# Nanobody swaps against Leptospirillum riboflavin synthase

A tryptophan on a β-strand marks this site on riboflavin synthase from Leptospirillum, and the starting nanobody gathers its CDR2 side chains around that ring.

Target sequence: MFSGIIETVGVLMETEKKHGGMHLVFGGVSFAGELVIGESIAIDGACMTVVRSDGERMSFDVDLSLETLSVTQMGSWTPGRRVNLERALRLSDRLGGHLVLGHVDDTGWLISRRDEGGTTFLTIGVPIRHASLLIPKGSITVDGISLTVNALSDYPEEESVHVELAIIPHTLSATNIGERKPGDLIHIEFDVVGKYILRAGSIEKSGDGTFRPL

Starting nanobody: QVQLQESGGGLVQPGGSLRLSCAASGFTIRDYHMSWVRQAPGEGREWVSYIMARVNFKYYADSVKGRFTIARDNVKNTLYLLMDSLKSDDTAVYYCARIPKNPNSLIDVSLFDVWGQGTQVTVSS

This is the structural model for those sequences.
């Protein structure tokens, strides 16, 4: 469980293909000396297990499964990539954003950026099959960042929803989101509350008490 | 065995139209982001347009926006570029390209993994 409040931006240092997956080393991690082997960490919104850490090198290692490679962009990353990092919440921690599982649901894409009145507005595209998981003023996770939906526009002909996000200067400086350009792909996680409501609604729609898949 | 083969290029007058085709084999075109790229004589490769995998989101370089249309026919496994209002500046070799799954960028042509042989488009006044 995560909050979508980024602690630091790390750097991919090394990649190594392995049978059945991939091994990654991230550096520039100020909290590396505090990491415990087996601890969960979100990397651009993907929940991974720490398999090694080194406080002196400010680094940690993770192993990626074939499943993770198939659903994330992590397999295409090369050394020098800057990534958003957040450690898993403790029970006493503040939930500064929203409940984030660290499970990437889909890939979105950056459509445009505009700057207005000290605020940066990003428009991202999301496949339209997810439209019922998006609401104005609701929460969405983008590359592990908890963000508020400012506006929505449906484009059935494009098979997409355009999602406008208002990004304050702190978020631009504290995360990698400010580096995104039109055409860049991003990790999307929808609010888990929306997923439960949608699933419960699909079961209850039968009216005769039987399950009716969508 | 993965291949892309372009066709439909030729000589056209300014203001004219052409339709380029790109037949894909060895993979399902709907499952990949697909792109058109062009190269004028003595110039580097210029990204022209892409269409997203699995959705109909399309994006265009500013130089062609409003004049060119990218399209995909999933039954024929073929990508198209419909070019209208052609100008002399559009004279180039046009390449169809496949973008790898989960790329860092959809417009950085150095990341594209499969290329066709190209088709010449010449716009002469």
């Amino acid at each position: 469980m995560f909050s979508g409040i980024i602690e630091t931006v790390g750097v991919l240092m090394e990649t190594e293909k392995k049978h059945g997956g991939m091994h990654l080393v991230f550096g520039g991690v100020s909290f590396a000396g505090e990491l415990v082997i087996g601890e969960s960490i979100a990397i651009d919104g993907a929940c991974m297990t720490v398999v090694r850490s080194d406080g002196e090198r400010m680094s940690f290692d993770v192993d990626l499964s074939l499943e993770t490679l198939s659903v994330t962009q992590m397999g295409s990353w090369t050394p020098g990539r800057r990534v958003n990092l957040e450690r898993a919440l403790r029970l006493s921690d503040r939930l500064g954003g929203h409940l984030v599982l660290g499970h990437v649901d889909d890939t979105g894409w950056l459509i445009s950026r505009r700057d207005e009145g000290g605020t940066t507005f990003l428009t991202i595209g999301v496949p339209i099959r997810h439209a019922s998981l998006l609401i104005p003023k609701g929460s969405i996770t983008v590359d592990g960042i908890s963000l508020t939906v400012n506006a929505l526009s449906d484009y059935p002909e494009e098979e997409s929803v355009h999602v406008e996000l208002a990004i304050i200067p702190h978020t631009l400086s504290a995360t990698n989101i400010g580096e995104r350009k039109p055409g860049d792909l991003i990790h999307i996680e929808f609010d888990v509350v929306g997923k439960y409501i949608l699933r419960a609604g699909s079961i209850e729609k039968s009216g005769d008490g039987t399950f009716r898949p969508l | 065995q993965v291949q892309l083969q372009e066709s439909g290029g030729g000589l056209v007058q300014p203001g004219g139209s052409l339709r380029l085709s790109c037949a894909a084999s060895g993979f399902t075109i709907r499952d990949y982001h697909m792109s058109w790229v062009r190269q004028a004589p003595g110039e580097g490769r210029e990204w022209v347009s892409y269409i997203m995998a699995r959705v109909n989101f399309k994006y265009y370089a500013d130089s062609v926006k409003g004049r060119f249309t990218i399209a995909r026919d999933n039954v024929k496994n073929t990508l198209y570029l419909l070019m209208d209002s052609l100008k002399s500046d559009d004279t180039a070799v046009y390449y169809c390209a496949r973008i790898p799954k989960n790329p860092n960028s959809l417009i950085d042509v150095s990341l594209f993994d499969v290329w066709g042989q190209g088709t010449q488009v010449t716009v002469s006044s």

Numbering is sequential along each chain and follows no antibody scheme. CDR2 covers target Trp109 and reaches Glu158 and Glu159, while CDR3 lies between the target's Thr72–Arg81 and Gly183–Leu185 segments. Every structure and outcome here is a computed view of the interface, not a laboratory measurement. Each mutant is built from, and compared with, the best design so far, called the reference.

## Pro103Phe

Pro103 in CDR3 rests against target Leu185, and its backbone hydrogen-bonds to target Gln73. When Pro103Phe is introduced, predicted binding weakens. The phenylalanine only grazes the target, and binder Asn104 loses its hydrogen bond to target Arg81. The ring is probably too bulky to let the loop settle.

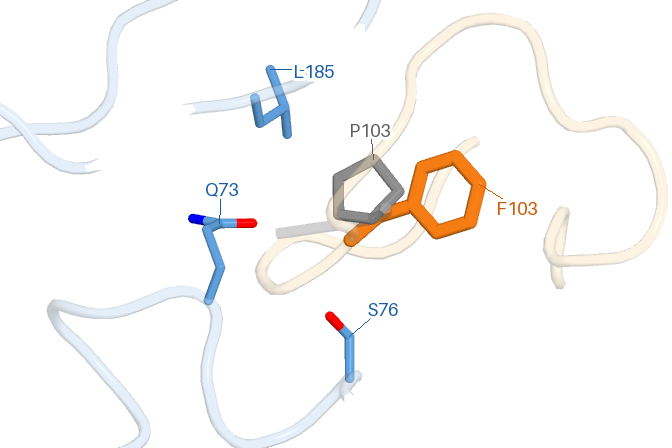
Pro103Phe, with the old side chain gray, the new one orange, and target Gln73, Ser76 and Leu185 blue. Dashes in these pictures mark polar contacts in a single prediction; a bond that most other predictions lack is treated as absent in the text.

## Asn102Gly

Asn102 in CDR3 lies against target Thr72 and Gln73, hydrogen-bonding to the Thr72 backbone and, through its own backbone, to target Ser76. Taken on its own, Asn102Gly appears to disfavor modelled binding. Only the Ser76 bond survives, suggesting that the side-chain contacts are useful.

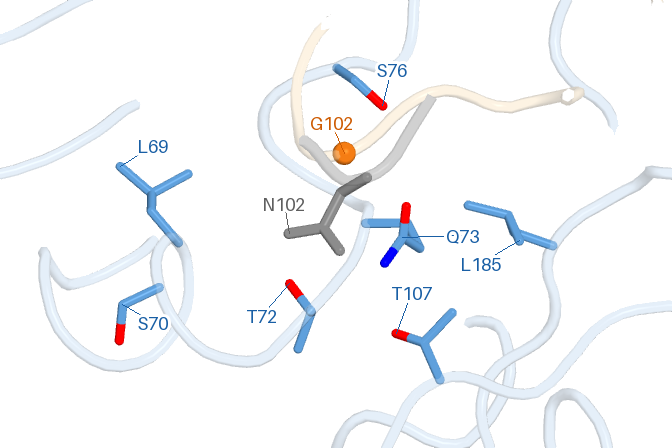
Asn102Gly with target Thr72, Gln73 and Ser76.

## Asn56Arg

Asn56 in CDR2 sits against target Glu158, pairs backbones with it, and also hydrogen-bonds through its backbone to target Glu159. The binder with Asn56Arg is predicted to roughly match the reference and is not kept. Arginine retains the pairing and forms a salt bridge with Glu159, whose benefit may be offset by the cost of ordering a long, hydrated side chain.

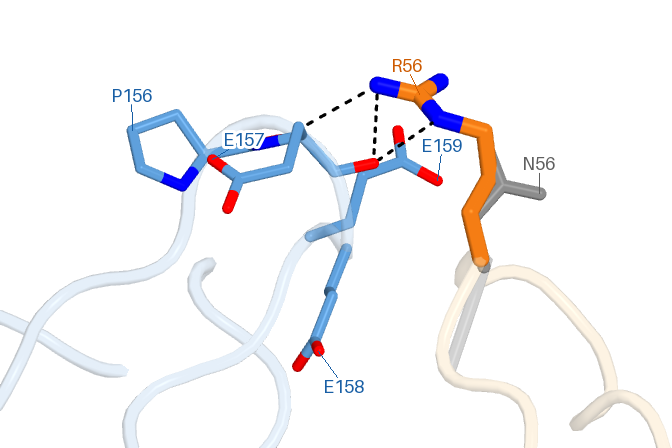
Asn56Arg with target Glu157, Glu158 and Glu159.

## Phe57Arg

Phe57 in CDR2 nestles against target Trp109, Ile111 and Glu158. Logged Phe57Arg: predicted affinity is much worse. The mutant has no reliable placement on the target. A charged group presumably suits this largely hydrophobic patch poorly, even with a glutamate nearby.

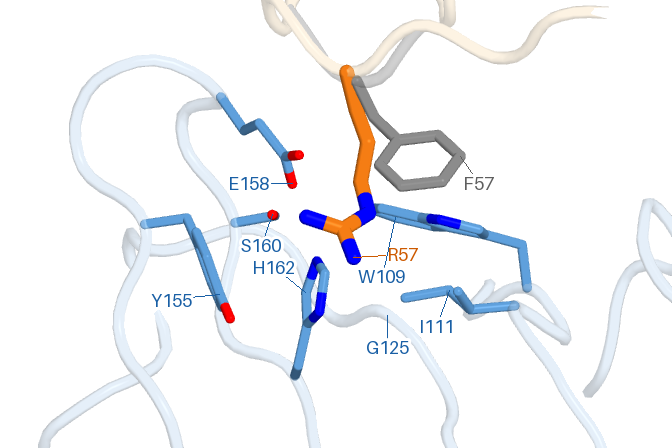
Phe57Arg laid onto the reference pose, with target Trp109, Ile111 and Glu158.

## Phe57Leu

Leucine now replaces the same ring beside target Trp109, Ile111 and Glu158. With Phe57Leu applied, binding is expected to drop sharply. No convincing complex emerges. Hydrophobicity alone seems insufficient, perhaps because leucine lacks the ring's broad, flat face.

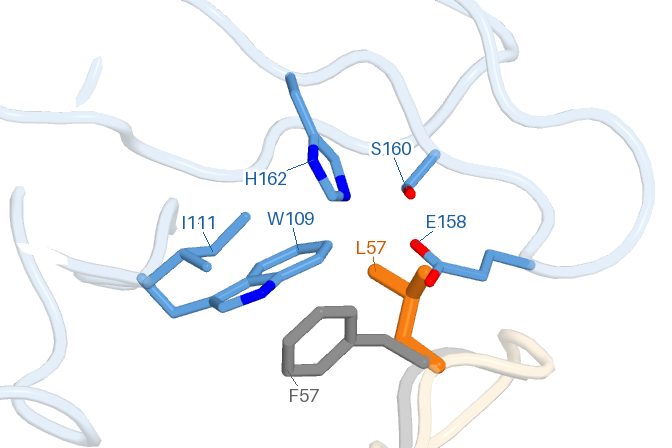
Phe57Leu laid onto the reference pose, with target Trp109, Ile111 and His162.

## Phe57Ile

This swap puts a β-branched side chain where the ring meets target Trp109 and Ile111. When Phe57Ile enters the reference, computed binding is greatly weakened. The binder's position is again uncertain. Together, the swaps here suggest a need for phenylalanine's aromatic shape and reach.

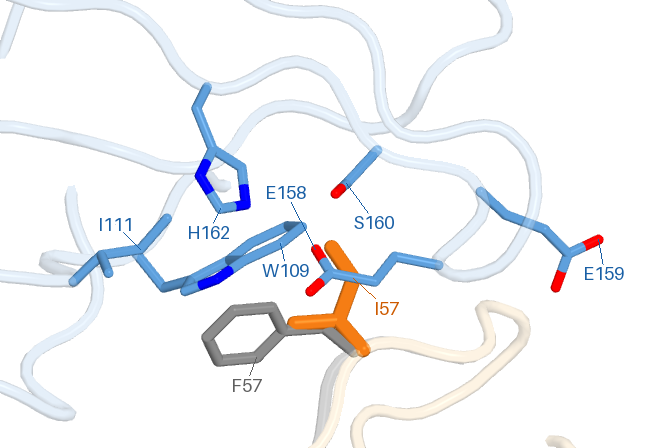
Phe57Ile laid onto the reference pose, with target Trp109, Ile111 and Glu158.

## Asn102Lys

Lysine replaces the CDR3 asparagine that contacts target Thr72, Gln73 and Ser76. On its own, Asn102Lys appears neutral for predicted binding and is not carried forward. It keeps the packing and the Ser76 bond but trades the hydrogen bond to Thr72 for one to target Thr107; binder Asn104 also gains one to Ser76. Retained packing may be why lysine is tolerated better than glycine.

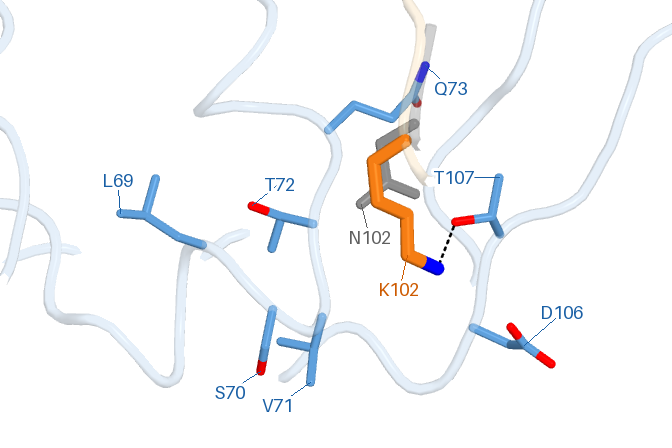
Asn102Lys with target Thr72, Gln73 and Thr107.

## Tyr50Phe

Tyr50 in CDR2 just brushes target Gly183. The binder with Tyr50Phe is predicted to underperform the reference. Yet Phe50 sits more snugly on Gly183, and binder Asn104 now meets target Trp77. These contacts do not explain the decline; the missing hydroxyl may matter within the nanobody.

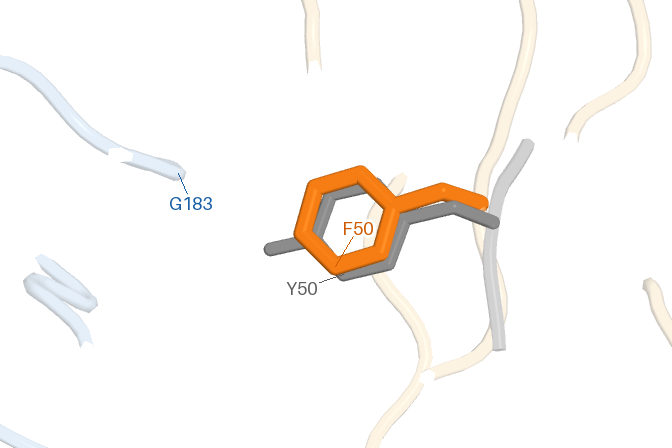
Tyr50Phe with target Gly183.

## Arg54Tyr

Arg54 in CDR2 makes only glancing contact with target Glu159. Logged Arg54Tyr: computed affinity worsens. Tyrosine's contact is similarly faint, so packing offers no explanation. Longer-range attraction between arginine and the target's acidic Glu157–Glu159 stretch may be what is lost.

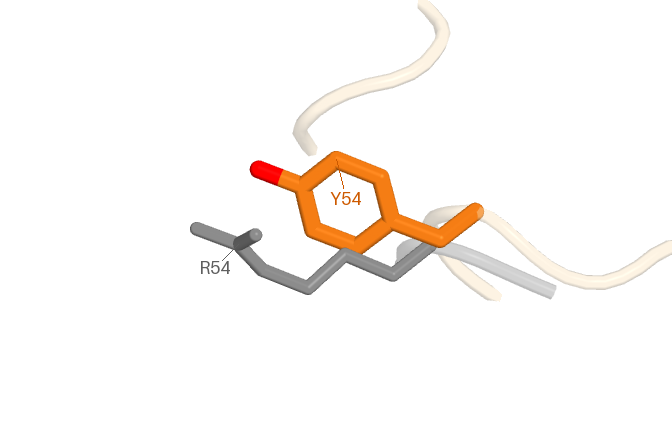
Arg54Tyr, with no target residue near enough to draw.

## Asn56Ser

Serine shortens the CDR2 residue whose backbone bonds to target Glu158 and Glu159. With Asn56Ser applied, modelled binding is reduced. The earlier contacts persist and serine adds a hydrogen bond to Glu159, leaving the loss unexplained. As with arginine, an extra polar contact need not bring a gain.

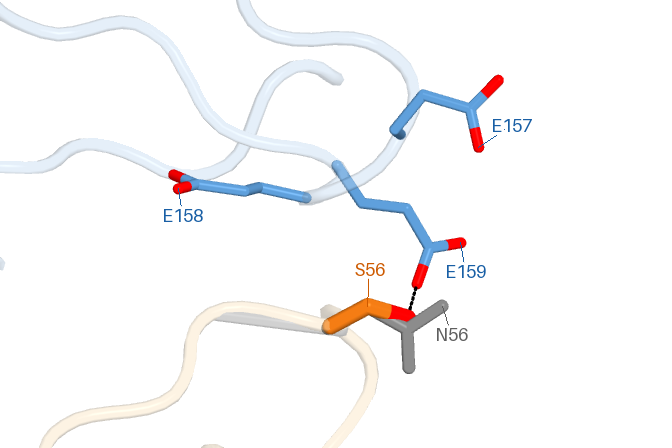
Asn56Ser with target Glu157, Glu158 and Glu159.

## Met52Val

Met52 in CDR2 leans on target Trp109. When Met52Val is introduced, predicted binding improves greatly, and this mutant becomes the reference. Valine still meets Trp109, while binder Phe57 gains contact with target His162 and binder Tyr59 loses its packing against target Pro182. A compact, less flexible side chain plausibly lets CDR2 seat better around the tryptophan.

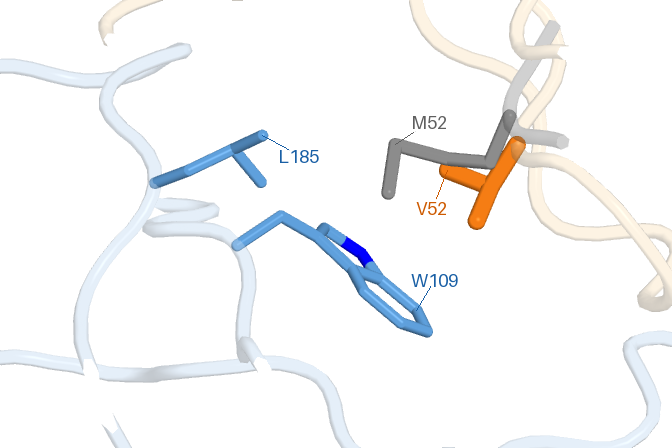
Met52Val with target Trp109 and Leu185.

## Ser105Phe

Ser105 in CDR3 skims target Gly183, Asp184 and Leu185. Taken alone, Ser105Phe appears to strongly disfavor predicted binding. No dependable docking arrangement results. The flanking binder residues pair backbones with this target strand, so a large ring may force the chains apart.

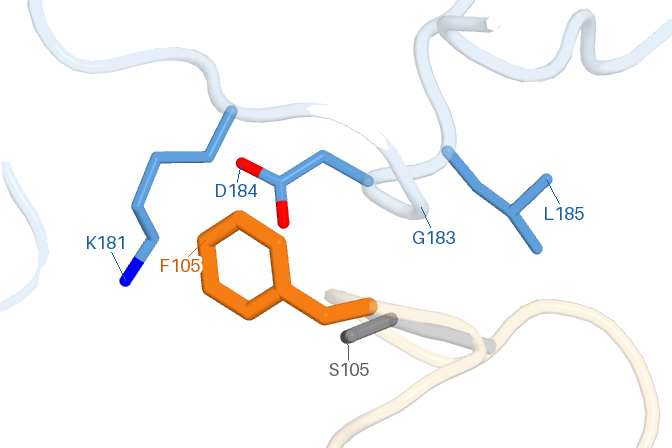
Ser105Phe laid onto the reference pose, with target Gly183, Asp184 and Leu185.

## Ser105Gln

Glutamine offers a longer polar side chain where serine skirts target Gly183–Leu185. The binder with Ser105Gln is computed to fall far below the reference. Its placement is also unresolved. Since polar and aromatic replacements fare alike, size is the likelier constraint.

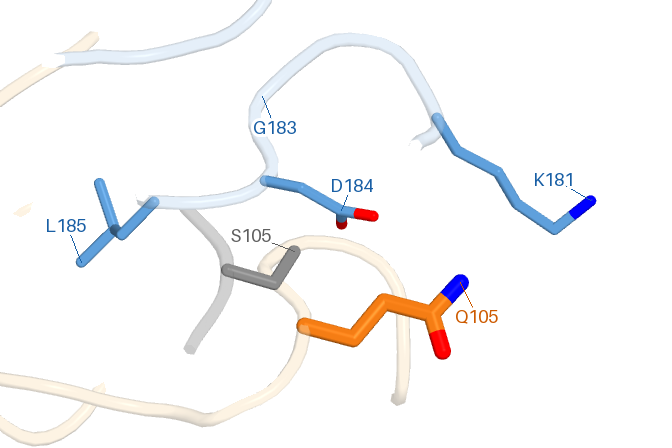
Ser105Gln with target Lys181, Gly183, Asp184 and Leu185.

## Val55His

Val55 in CDR2 fits among target Trp109, Pro127 and Glu159. Logged Val55His: predicted affinity falls steeply. The nanobody adopts a different pose, with histidine against target Thr107 and Leu185. The larger, more polar ring probably cannot occupy valine's niche.

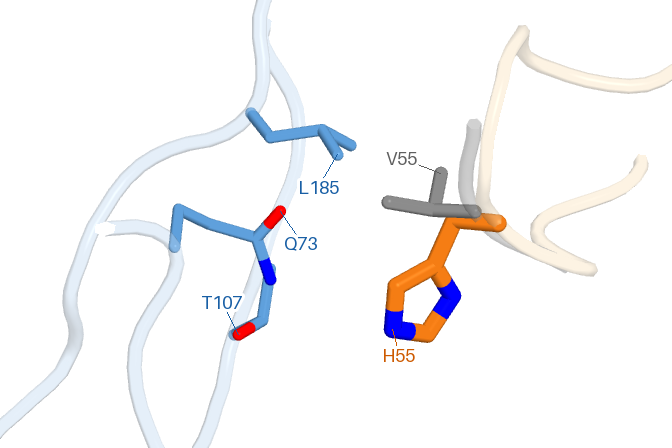
Val55His with target Gln73, Thr107 and Leu185, the reference binder laid onto the mutant's pose.

## Asn104Thr

In the current reference, CDR3 Asn104 touches target Ser76, hydrogen-bonds to its backbone and to target Trp77 and Arg81, and pairs backbones with target Leu185. With Asn104Thr applied, predicted binding is enhanced, and the swap joins Met52Val in the reference. Only the Leu185 pairing remains, so the contacts do not account for the gain. Threonine's β-branching may favor the extended backbone that this pairing needs.

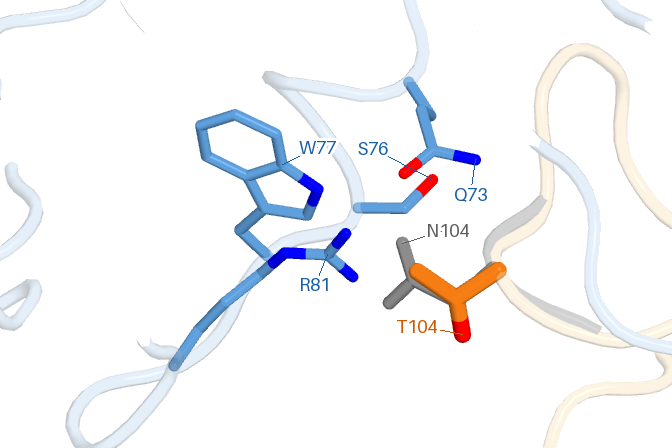
Asn104Thr with target Gln73, Ser76, Trp77 and Arg81.

## Leu106Glu

Leu106 in CDR3 covers target Leu185 and pairs backbones with target Gly183. When Leu106Glu is introduced, modelled binding weakens severely. The pose changes, and glutamate finds no lasting contact with the target. Burying a charge against Leu185 is likely costly, and target Asp184 may add repulsion.

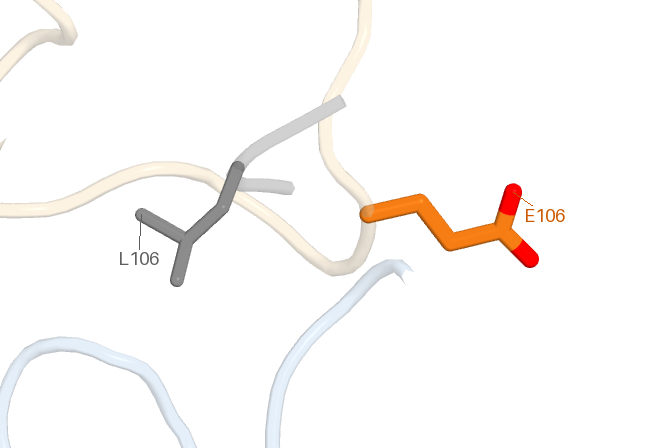
Leu106Glu, with the reference binder laid onto the mutant's pose and no target residue near enough to draw.

## Pro103Ala

Alanine replaces the CDR3 proline that rests on target Leu185 and bonds through its backbone to target Gln73. Taken on its own, Pro103Ala appears to favor predicted binding, and it is kept. The Gln73 bond stays, while this position's Leu185 contact goes.

Elsewhere, binder His33 gains packing against target Leu185, binder Thr104 against target Gln73, and binder Leu106 against target Trp109. Binder Asn102 gives up its contacts with target Ser70 and Thr72. A small residue free of proline's ring may let the loop resettle in a way that phenylalanine cannot.

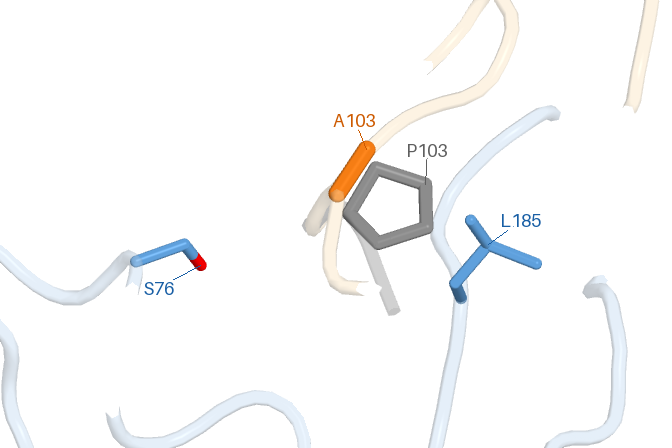
Pro103Ala with target Ser76 and Leu185.

## Val55Arg

Arginine replaces the CDR2 valine lodged against target Trp109, Pro127 and Glu159. The binder with Val55Arg is predicted to trail the reference badly. It has no trustworthy bound orientation. As with histidine, bulk and polarity seem ill suited here, despite the neighboring glutamate.

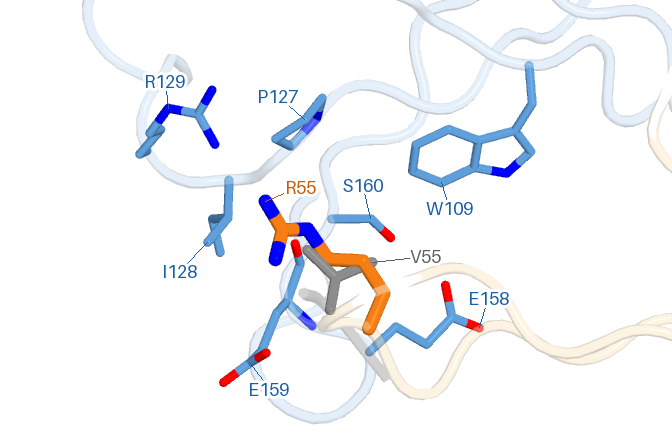
Val55Arg with target Trp109, Pro127, Arg129 and Glu159.

## Met52Val/Pro103Ala/Asn104Thr

The best design of the series carries Met52Val/Pro103Ala/Asn104Thr. Its predicted binding is far better than that of the starting nanobody, and its interface is modelled with confidence.

Final nanobody: QVQLQESGGGLVQPGGSLRLSCAASGFTIRDYHMSWVRQAPGEGREWVSYIVARVNFKYYADSVKGRFTIARDNVKNTLYLLMDSLKSDDTAVYYCARIPKNATSLIDVSLFDVWGQGTQVTVSS

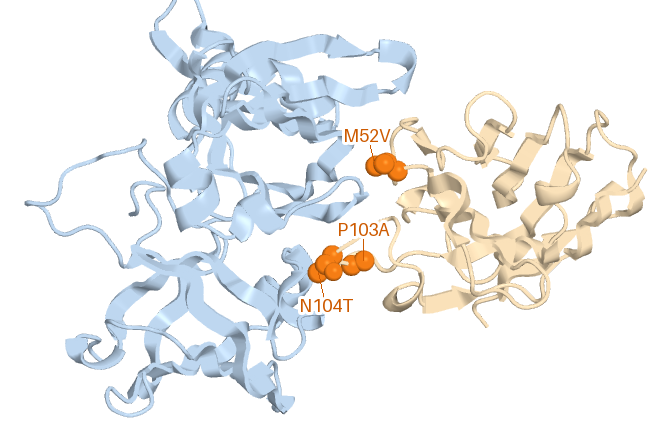
The whole final complex, with the target pale blue, the binder pale orange, and the side chains of Met52Val/Pro103Ala/Asn104Thr as orange spheres.

## What the predictions favor

The predictions favor a closely fitted hydrophobic cluster around target Trp109: compact valines at binder positions 52 and 55, phenylalanine at 57, and leucine at 106. Backbone hydrogen bonds frame this cluster, joining binder positions 56 and 57 to target Glu158, and 104 and 106 to target Leu185 and Gly183.

In CDR3, they favor alanine at 103, threonine at 104 and a small serine at 105, with asparagine or lysine preferred to glycine at 102. In CDR2, position 56 accepts asparagine or arginine better than serine, and Tyr50 and Arg54 are worth retaining despite their faint contacts.

The swaps to avoid are those that add bulk at binder positions 103 or 105, put large polar or charged side chains at 55 or 106, or remove the aromatic ring at 57. At this site, predicted binding appears to depend more on shape and hydrophobic fit than on added side-chain hydrogen bonds or salt bridges.